# Fitting a minibinder to the strands of NapD

A phenylalanine juts from a strand of NapD, a protein from Planctomycetota, amid small side chains and a few charged ones. This surface is the target of an 87-residue helical minibinder. None of these binders has been made or tested, and every structure and binding effect is a prediction.

Target sequence: MPTSGLVITFESEISDRDELLRLLRADPMITVGVVQDNKCAIVLESDSKQQDREYWEWIRSLAGVADLQVAFIGFEEGPESEPPA

Starting binder: DSELKEELLKKIGEVLPPEELKEIAEVFDEIFEYLDEEEKDEEKFRRALRKLVRAFVNLFILQGGKVSEEITKAFMRLYRRLVKKNQ

Modelled complex:
């Protein structure tokens, strides 16, 4: 199950920010983190890589969202070619 | 494990005010406490992953959208340890 760290950038003149945050907080796959200026941290825990991408598209489509940046992507499995640090 | 925690907190402390550093240290204390447990617990695992990723994204925002590659790799190492424990 992937766990993603995302940064939402709100539109500068958003009037329904509290409603948008309520929508995000109501989703069991989403945890809301710090909100600073026009940016909001969220953690997304989905059931699959496909569901992750569907959530990213949905969040980008929400009214009041100007941008969505993926800051952290974690996988439970996958090939690792990098040596230990 | 305490060596990794101390390394992370020193580096983060160079760029964050003390009150924000304290919050990250509390999250790390919880994570390392779980990693030291022998038993697996799905709810503790999910909570630990969530808190780890939340701490990283919070740091990312607080640092204006950039976090050093070294710190990023350290967070990825913690993520992998949690996943491995749950296997």
């Amino acid at each position: 199950m992937p766990t993603s760290g995302l940064v939402i950038t709100f539109e500068s003149e958003i009037s329904d920010r509290d409603e948008l945050l309520r929508l995000l907080r109501a989703d069991p796959m989403i945890t809301v983190g710090v909100v600073q200026d026009n940016k909001c941290a969220i953690v997304l825990e989905s059931d699959s890589k496909q569901q992750d991408r569907e959530y990213w598209e949905w969040i980008r489509s929400l009214a009041g969202v100007a941008d969505l940046q993926v800051a952290f992507i974690g996988f439970e499995e996958g090939p690792e070619s990098e040596p230990p640090a | 494990d305490s060596e990794l925690k101390e390394e992370l907190l020193k580096k983060i402390g160079e760029v964050l005010p003390p009150e924000e550093l304290k919050e990250i240290a509390e999250v790390f204390d919880e994570i390392f406490e779980y990693l030291d447990e022998e038993e697996k617990d799905e709810e503790k695992f999910r909570r630990a992953l969530r808190k780890l990723v939340r701490a990283f994204v919070n740091l990312f925002i607080l640092q204006g959208g950039k976090v050093s590659e070294e710190i990023t790799k350290a967070f990825m190492r913690l993520y992998r340890r949690l996943v491995k424990k749950n296997q």

Binder helix 3 lies across the target's strands, while helix 4 meets that phenylalanine, Phe72, and the stretch just after it. Substitutions always refer to the binder. Each mutant is built on and compared with the baseline, the best design so far.

## Mutant 1

Problem: If Val53His and Leu62Tyr go into the binder, is the complex predicted to be more or less stable?

Solution: Much less stable, so the baseline stays. Val53, in helix 3, nestles against target Thr3, Val43 and Phe72. Histidine hydrogen-bonds to target Thr3 and Glu45 but leaves the hydrophobic pair, and the binder docks differently. Tyr62 finds no steady partner. A bulky polar ring probably fits poorly at 53.

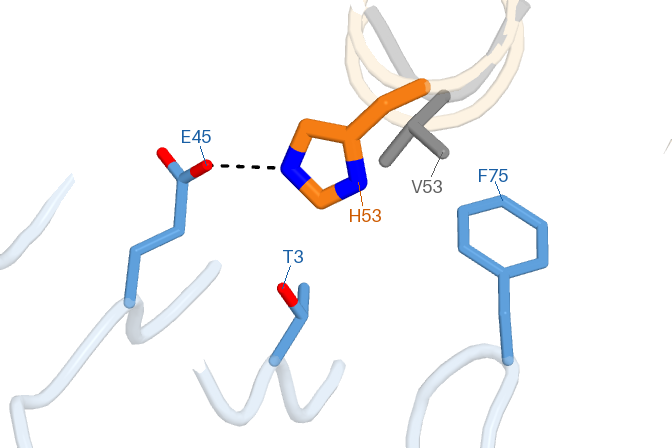
Val53His near target Thr3, Glu45 and Phe75, with the old binder laid onto the new pose (old side chain gray, new orange, target blue). Here and below, any dashes link polar atoms that lie close in one sampled model; the text counts only contacts that most of the models share.

## Mutant 2

Problem: What is the predicted net effect of Arg50Lys and Arg54Met on binding?

Solution: Essentially none, and neither is kept. Lys50 preserves the salt bridge to target Glu45 and hydrogen-bonds to target Thr31. Met54 covers target Gly33 and Val43 as arginine does, suggesting that these helix 3 positions supply charge and packing respectively.

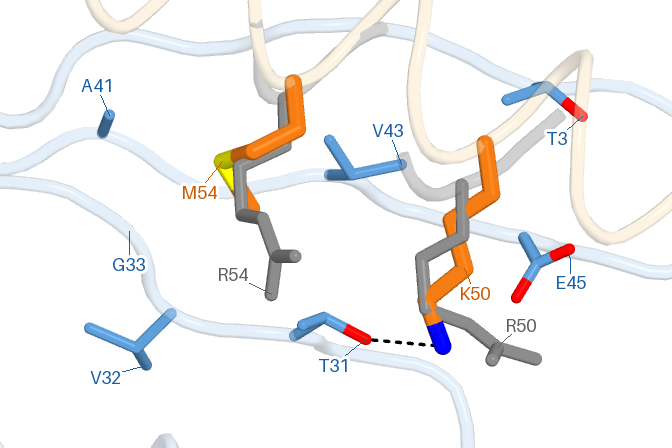
Arg54Met and Arg50Lys with target Thr31, Gly33, Val43 and Glu45.

## Mutant 3

Problem: Are Phe60Tyr and Met76Arg expected to compromise recognition of the target?

Solution: No, predicted recognition improves, and this becomes the baseline. Tyr60, in helix 3, keeps the ring against target Val7, Gln69 and Ala71 and adds a hydrogen bond to Gln69. Arg76, in helix 4, still leans on target Phe72 and now bonds to the target's Ile73 backbone. Either addition could be responsible.

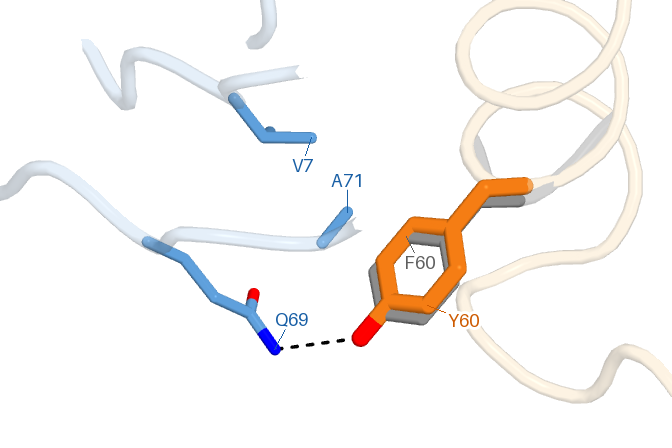
Phe60Tyr with target Val7, Gln69 and Ala71.

## Mutant 4

Problem: If I introduce Arg46Thr, Arg54Phe and Tyr79His, does predicted binding go down?

Solution: No, it holds steady, and the baseline stands. Thr46 lets go of target Met1, while Phe54 spreads from target Val43 onto Thr31 and Gly33. His79, in helix 4, leaves target Phe72 and trades backbone bonds with target Thr3 and Gly74 for a bond with Phe75. Gains and losses may cancel.

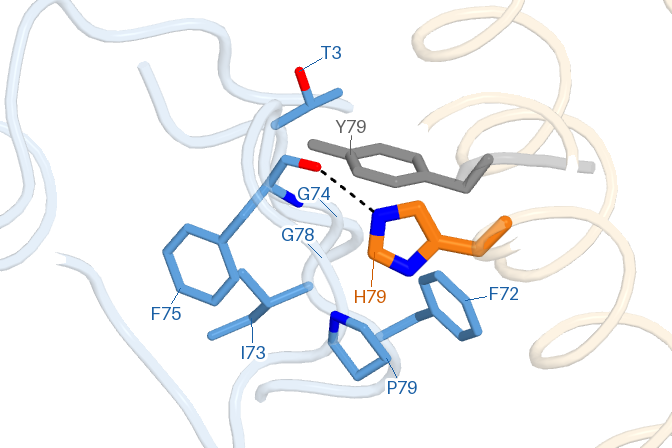
Tyr79His with target Thr3, Phe72, Gly74, Phe75 and Gly78.

## Mutant 5

Problem: Is a mutant with Arg54Ile, Ile61Glu and Arg76Ile likely to gain or lose affinity?

Solution: Likely to lose it, so it is dropped. Ile61, in helix 3, fills a patch formed by target Val7, Val34, Lys39, Cys40 and Ala41. Glutamate retains only Val7 and Lys39, plausibly because its charge suits the greasy surroundings poorly. Ile76 loses the bond to target Ile73, and broader packing by Ile54 does not compensate.

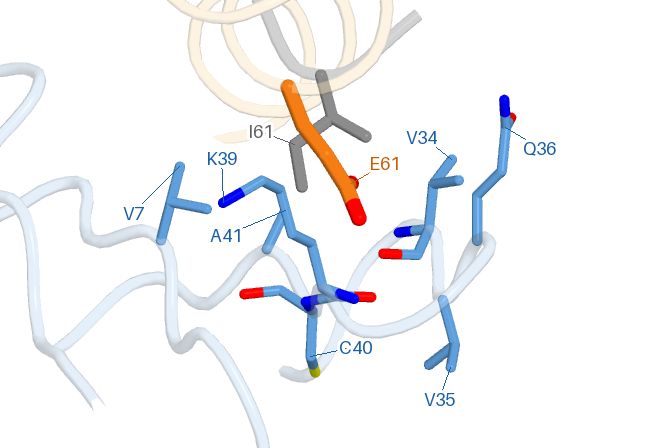
Ile61Glu with target Val7, Val34, Lys39, Cys40 and Ala41.

## Mutant 6

Problem: After Arg46Ile, Phe56Leu and Tyr60Asn, does the modelled binder hold its target more or less avidly?

Solution: Far less avidly, it seems, and the baseline remains. Asn60 reaches target Val7 but abandons Gln69 and Ala71. Leu56 still meets target Phe72, while Ile46 leaves target Met1. Losing the ring at 60 is a likely cause, though it is not isolated.

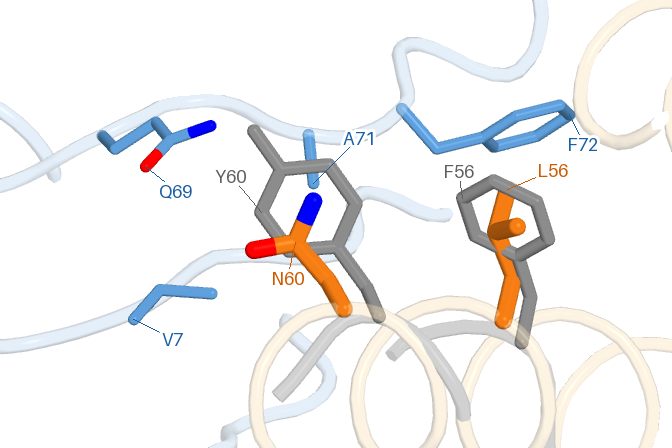
Tyr60Asn and Phe56Leu with target Val7, Gln69, Ala71 and Phe72.

## Mutant 7

Problem: Would Phe45Thr and Arg54Leu make the computed complex more or less stable?

Solution: It is about equally stable, and neither is adopted. Binder position 45, in helix 3, has no steady partner before or after. Leu54 rests on target Val43 just as arginine does, so a charge there appears unnecessary.

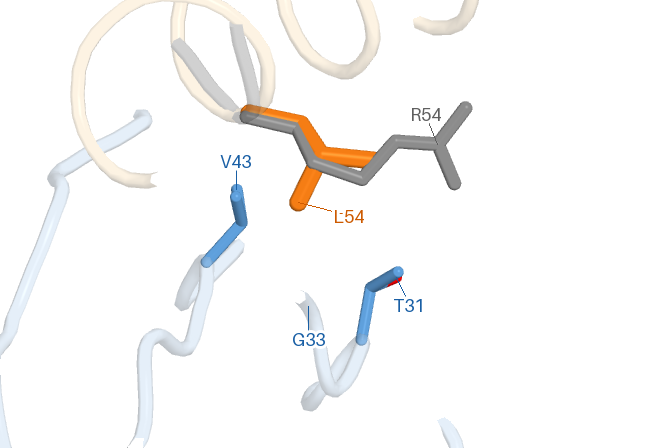
Arg54Leu with target Thr31, Gly33 and Val43.

## Mutant 8

Problem: What do Leu49Met, Phe75Ile and Tyr79Asn together do to predicted binding?

Solution: They bring a net loss and are discarded. Asn79 still touches target Phe72 but gives up tyrosine's packing on target Gly74 and its backbone hydrogen bonds. Met49 extends to Gly74 and Ile75 settles on Phe72, apparently too little to replace the ring.

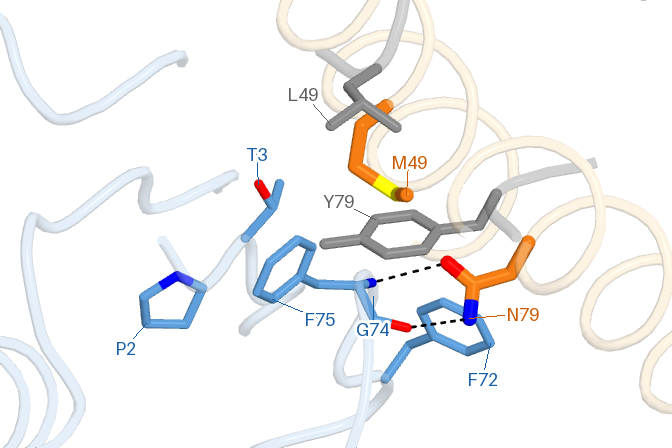
Tyr79Asn and Leu49Met with target Thr3, Phe72, Gly74 and Phe75.

## Mutant 9

Problem: Do Tyr60Phe, Leu62Met and Tyr79Phe compromise modelled recognition?

Solution: No, it improves, making this the new baseline, with Arg76 retained. Phe79 gives up hydrogen bonds to the target backbone but packs across target Thr3, Phe72, Gly74 and Phe75. Phe60 keeps its packing without the bond to target Gln69, and Met62 only grazes target Gln36. Binder Arg46 also gains a salt bridge to target Glu76. Snugger nonpolar packing may outweigh the lost hydroxyls, though no single substitution can claim the gain.

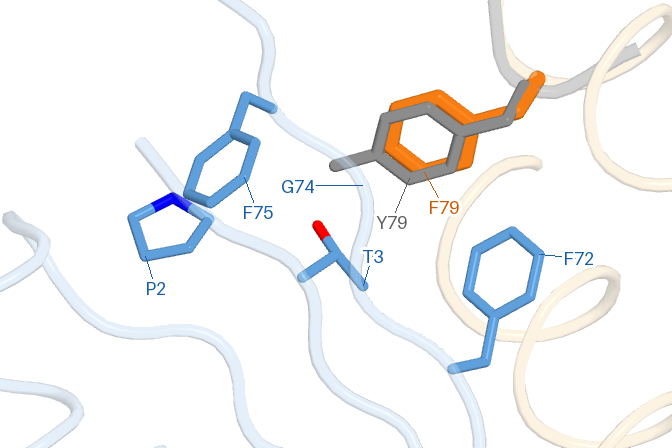
Tyr79Phe with target Thr3, Phe72, Gly74 and Phe75.

## Mutant 10

Problem: If I make Arg54Lys, Val83Pro and Gln87Asp, does computed binding go down?

Solution: Yes, sharply, so the baseline stays. Lys54 keeps target Val43 but loses Gly33. Pro83 and the terminal Asp87 both lose touch with target Glu76, and binder Arg46's salt bridge to it disappears. Proline may distort helix 4, while aspartate adds an unwelcome negative charge nearby.

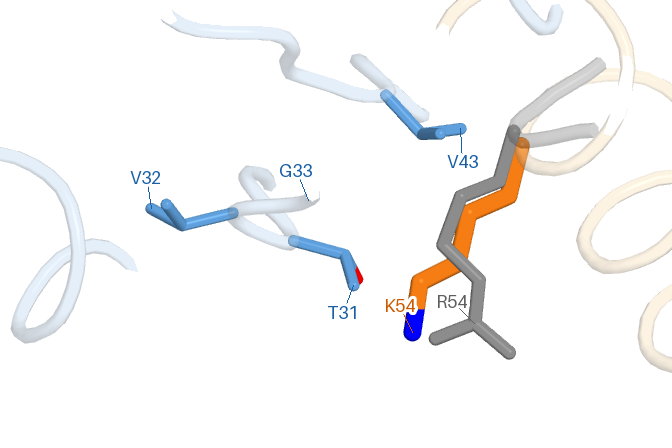
Arg54Lys with target Thr31, Val32, Gly33 and Val43.

## Mutant 11

Problem: Is the Asp1Met, Phe56Tyr mutant likely to gain or lose affinity?

Solution: Likely neither, and the baseline is unchanged. The binder's first residue has no steady contact in either form. Tyr56, in helix 3, lies against target Ala71 and Phe72 like phenylalanine, so the hydroxyl seems tolerated without adding anything.

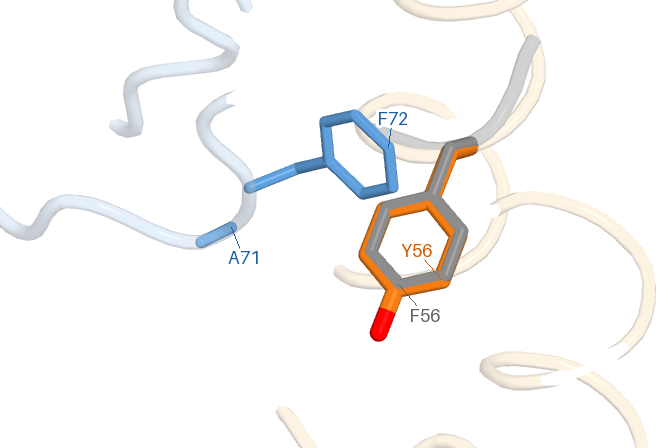
Phe56Tyr with target Ala71 and Phe72.

## Mutant 12

Problem: With Leu49Ala, Arg50Gly and Asn58Ser, is binding predicted to be more or less avid?

Solution: Much less avid, and all are rejected. Gly50 cannot form the salt bridge to target Glu45 and may loosen helix 3. Ser58 loses asparagine's hydrogen bond to the target's Val34 backbone. Leu49 makes only glancing contact to begin with, so the other two losses probably matter more.

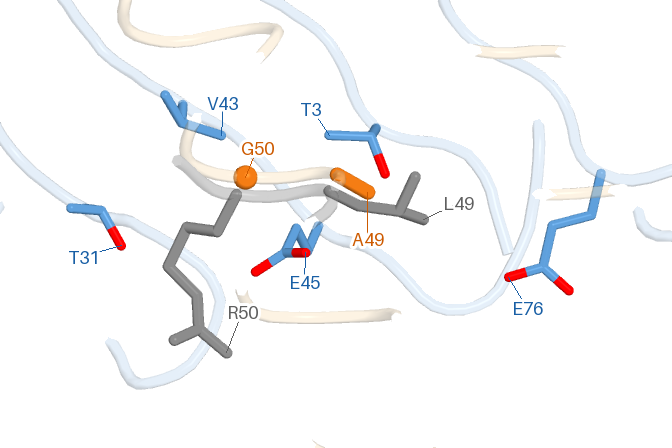
Arg50Gly and Leu49Ala with target Thr3, Thr31, Val43, Glu45 and Glu76.

## Mutant 13

Problem: If Arg54Gln, Phe56Ala and Phe79Arg go in, is the predicted complex more or less stable?

Solution: Less stable, so the baseline holds. Gln54 loses target Gly33, and Ala56 loses target Ala71. Arg79 bonds to the target's Ile73 backbone but no longer covers target Thr3 or Phe75. Removing both rings around target Phe72 probably costs more than that bond repays.

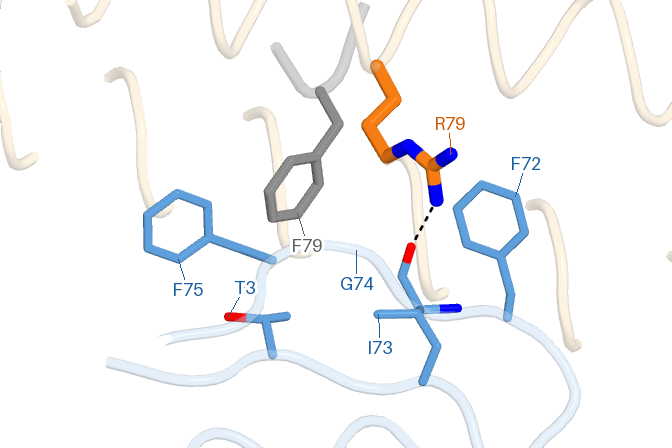
Phe79Arg with target Thr3, Phe72, Ile73, Gly74 and Phe75.

## Mutant 14

Problem: What is the computed net effect of Arg46His and Val83Glu?

Solution: A large loss in binding, and neither is kept. His46, in helix 3, still touches target Met1 but loses the salt bridge to target Glu76. Glu83 gives up valine's contact with that same glutamate and may repel it. Both make the binder a poorer electrostatic match for this loop.

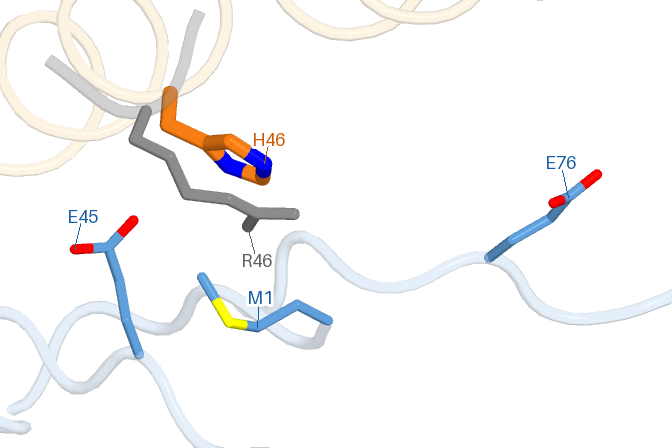
Arg46His with target Met1, Glu45 and Glu76.

## Mutant 15

Problem: Are Arg54Ser, Phe56Leu and Val83Arg predicted to compromise recognition?

Solution: Yes, severely, so the baseline stays. Ser54 scarcely reaches target Val43, and Leu56 shifts from target Ala71 toward Phe75 while keeping Phe72. Arg83 forms a salt bridge to target Glu76, but binder Arg46 loses its own. The likely result is thinner packing with no net gain in charge pairing.

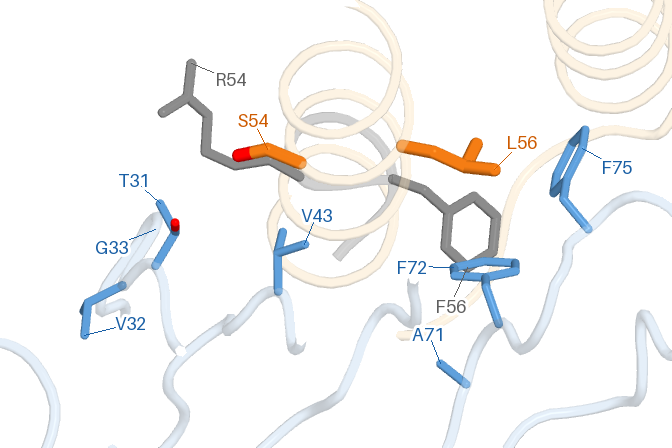
Phe56Leu and Arg54Ser with target Gly33, Val43, Ala71, Phe72 and Phe75.

## Mutant 16

Problem: If I introduce Arg46Lys, Leu49Ile and Phe60Thr, does modelled binding go down?

Solution: Yes, steeply, and the mutant is set aside. Thr60 touches target Val7 but not Gln69 or Ala71, echoing asparagine at this position. Lys46 keeps its charge yet misses the salt bridge to target Glu76, while Ile49 rests on target Thr3. The missing ring is again a suspect.

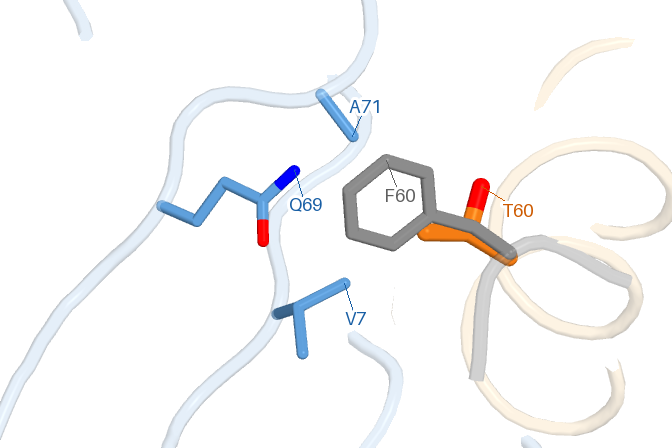
Phe60Thr with target Val7, Gln69 and Ala71.

## Mutant 17

Problem: Is a binder with Val57Gln, Asn58Asp and Phe79Ser likely to gain or lose affinity?

Solution: Likely to lose a great deal, so none carries forward. Val57, in helix 3, sits over target Gly5 and Ala41; glutamine leaves Ala41 and bonds to the target's Leu6 backbone. Asp58 preserves the bond to target Val34. Ser79 bonds to target Gly74 but loses the ring's packing. Polar bonds seem poor replacements for this nonpolar cover.

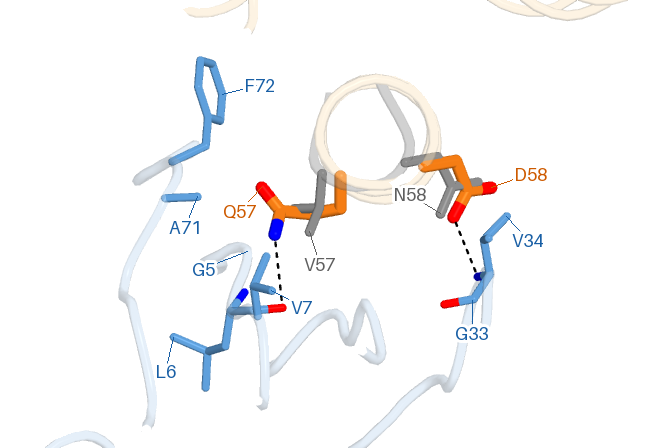
Val57Gln and Asn58Asp with target Gly5, Leu6, Val7 and Val34.

## Mutant 18

Problem: After Arg46Val and Phe79Tyr, is the target expected to be bound more or less avidly?

Solution: Less avidly, it seems, and the baseline remains. Tyr79 regains backbone bonds with target Thr3 and Gly74 but stops packing on Thr3 and Phe75. Val46 keeps target Met1 without the salt bridge to target Glu76. This undoes contacts gained in mutant 9, and either substitution could be responsible.

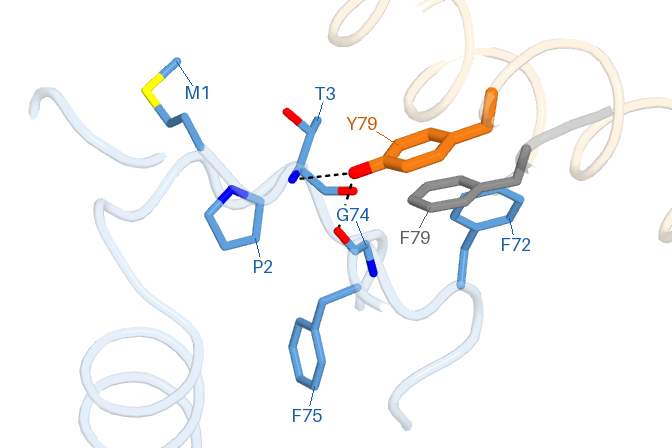
Phe79Tyr with target Thr3, Phe72, Gly74 and Phe75.

## Mutant 19

Problem: Would Arg46Ile, Val53Phe and Ile61Arg make the modelled complex more or less stable?

Solution: Far less stable, and they are rejected. No reliable docking emerges, so new contacts cannot explain the result. Phenylalanine may crowd valine's niche between target Thr3, Val43 and Phe72, while Arg61 would bring positive charge beside target Lys39, and Ile46 cannot pair with target Glu76.

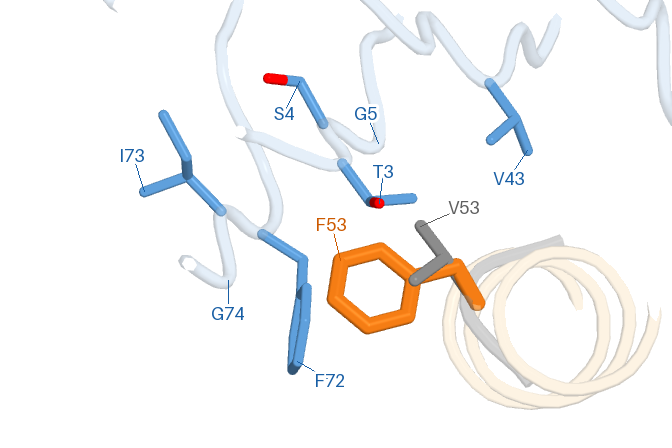
Val53Phe near target Thr3, Val43 and Phe72, with the mutant laid onto the earlier design's pose.

## The resulting binder

The best design is mutant 9, which differs from the start by Leu62Met, Met76Arg and Tyr79Phe. It is predicted to bind better than the starting binder, with a confidently modelled interface.

Final binder: DSELKEELLKKIGEVLPPEELKEIAEVFDEIFEYLDEEEKDEEKFRRALRKLVRAFVNLFIMQGGKVSEEITKAFRRLFRRLVKKNQ

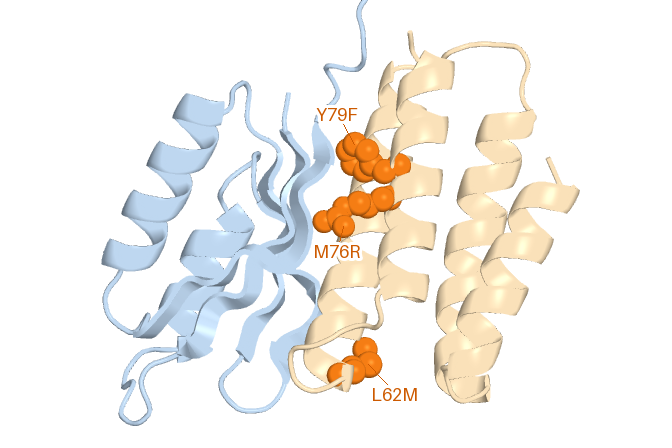
The whole final complex, with the target pale blue, the binder pale orange and side chains that differ from the start as orange spheres.

## What this target wants

Because the substitutions come in groups, preferences at single positions are inferences. The predictions favor a nonpolar core along binder helix 3: compact valines at 53 and 57, and isoleucine at 61 against target Val7, Val34 and Ala41. They also favor aromatic rings at binder 56 and 60, over target Ala71 and its neighbors. Phenylalanine and tyrosine both serve there.

On helix 4, the best model surrounds target Phe72 with binder Arg76 and Phe79, and rests Val83 on target Glu76. At the edges, it favors arginine or lysine at binder 50 for target Glu45, arginine at 46 for target Glu76, and a side chain at 58 that can bond to the target's Val34 backbone. Binder position 54 is forgiving, accepting arginine, methionine, leucine or phenylalanine over target Val43.

The predictions disfavor bulk at binder 53, charge at 61, small polar replacements for the rings, helix-breaking residues at the interface, and acids facing target Glu76. They give little reason to trade close packing for an extra hydrogen bond.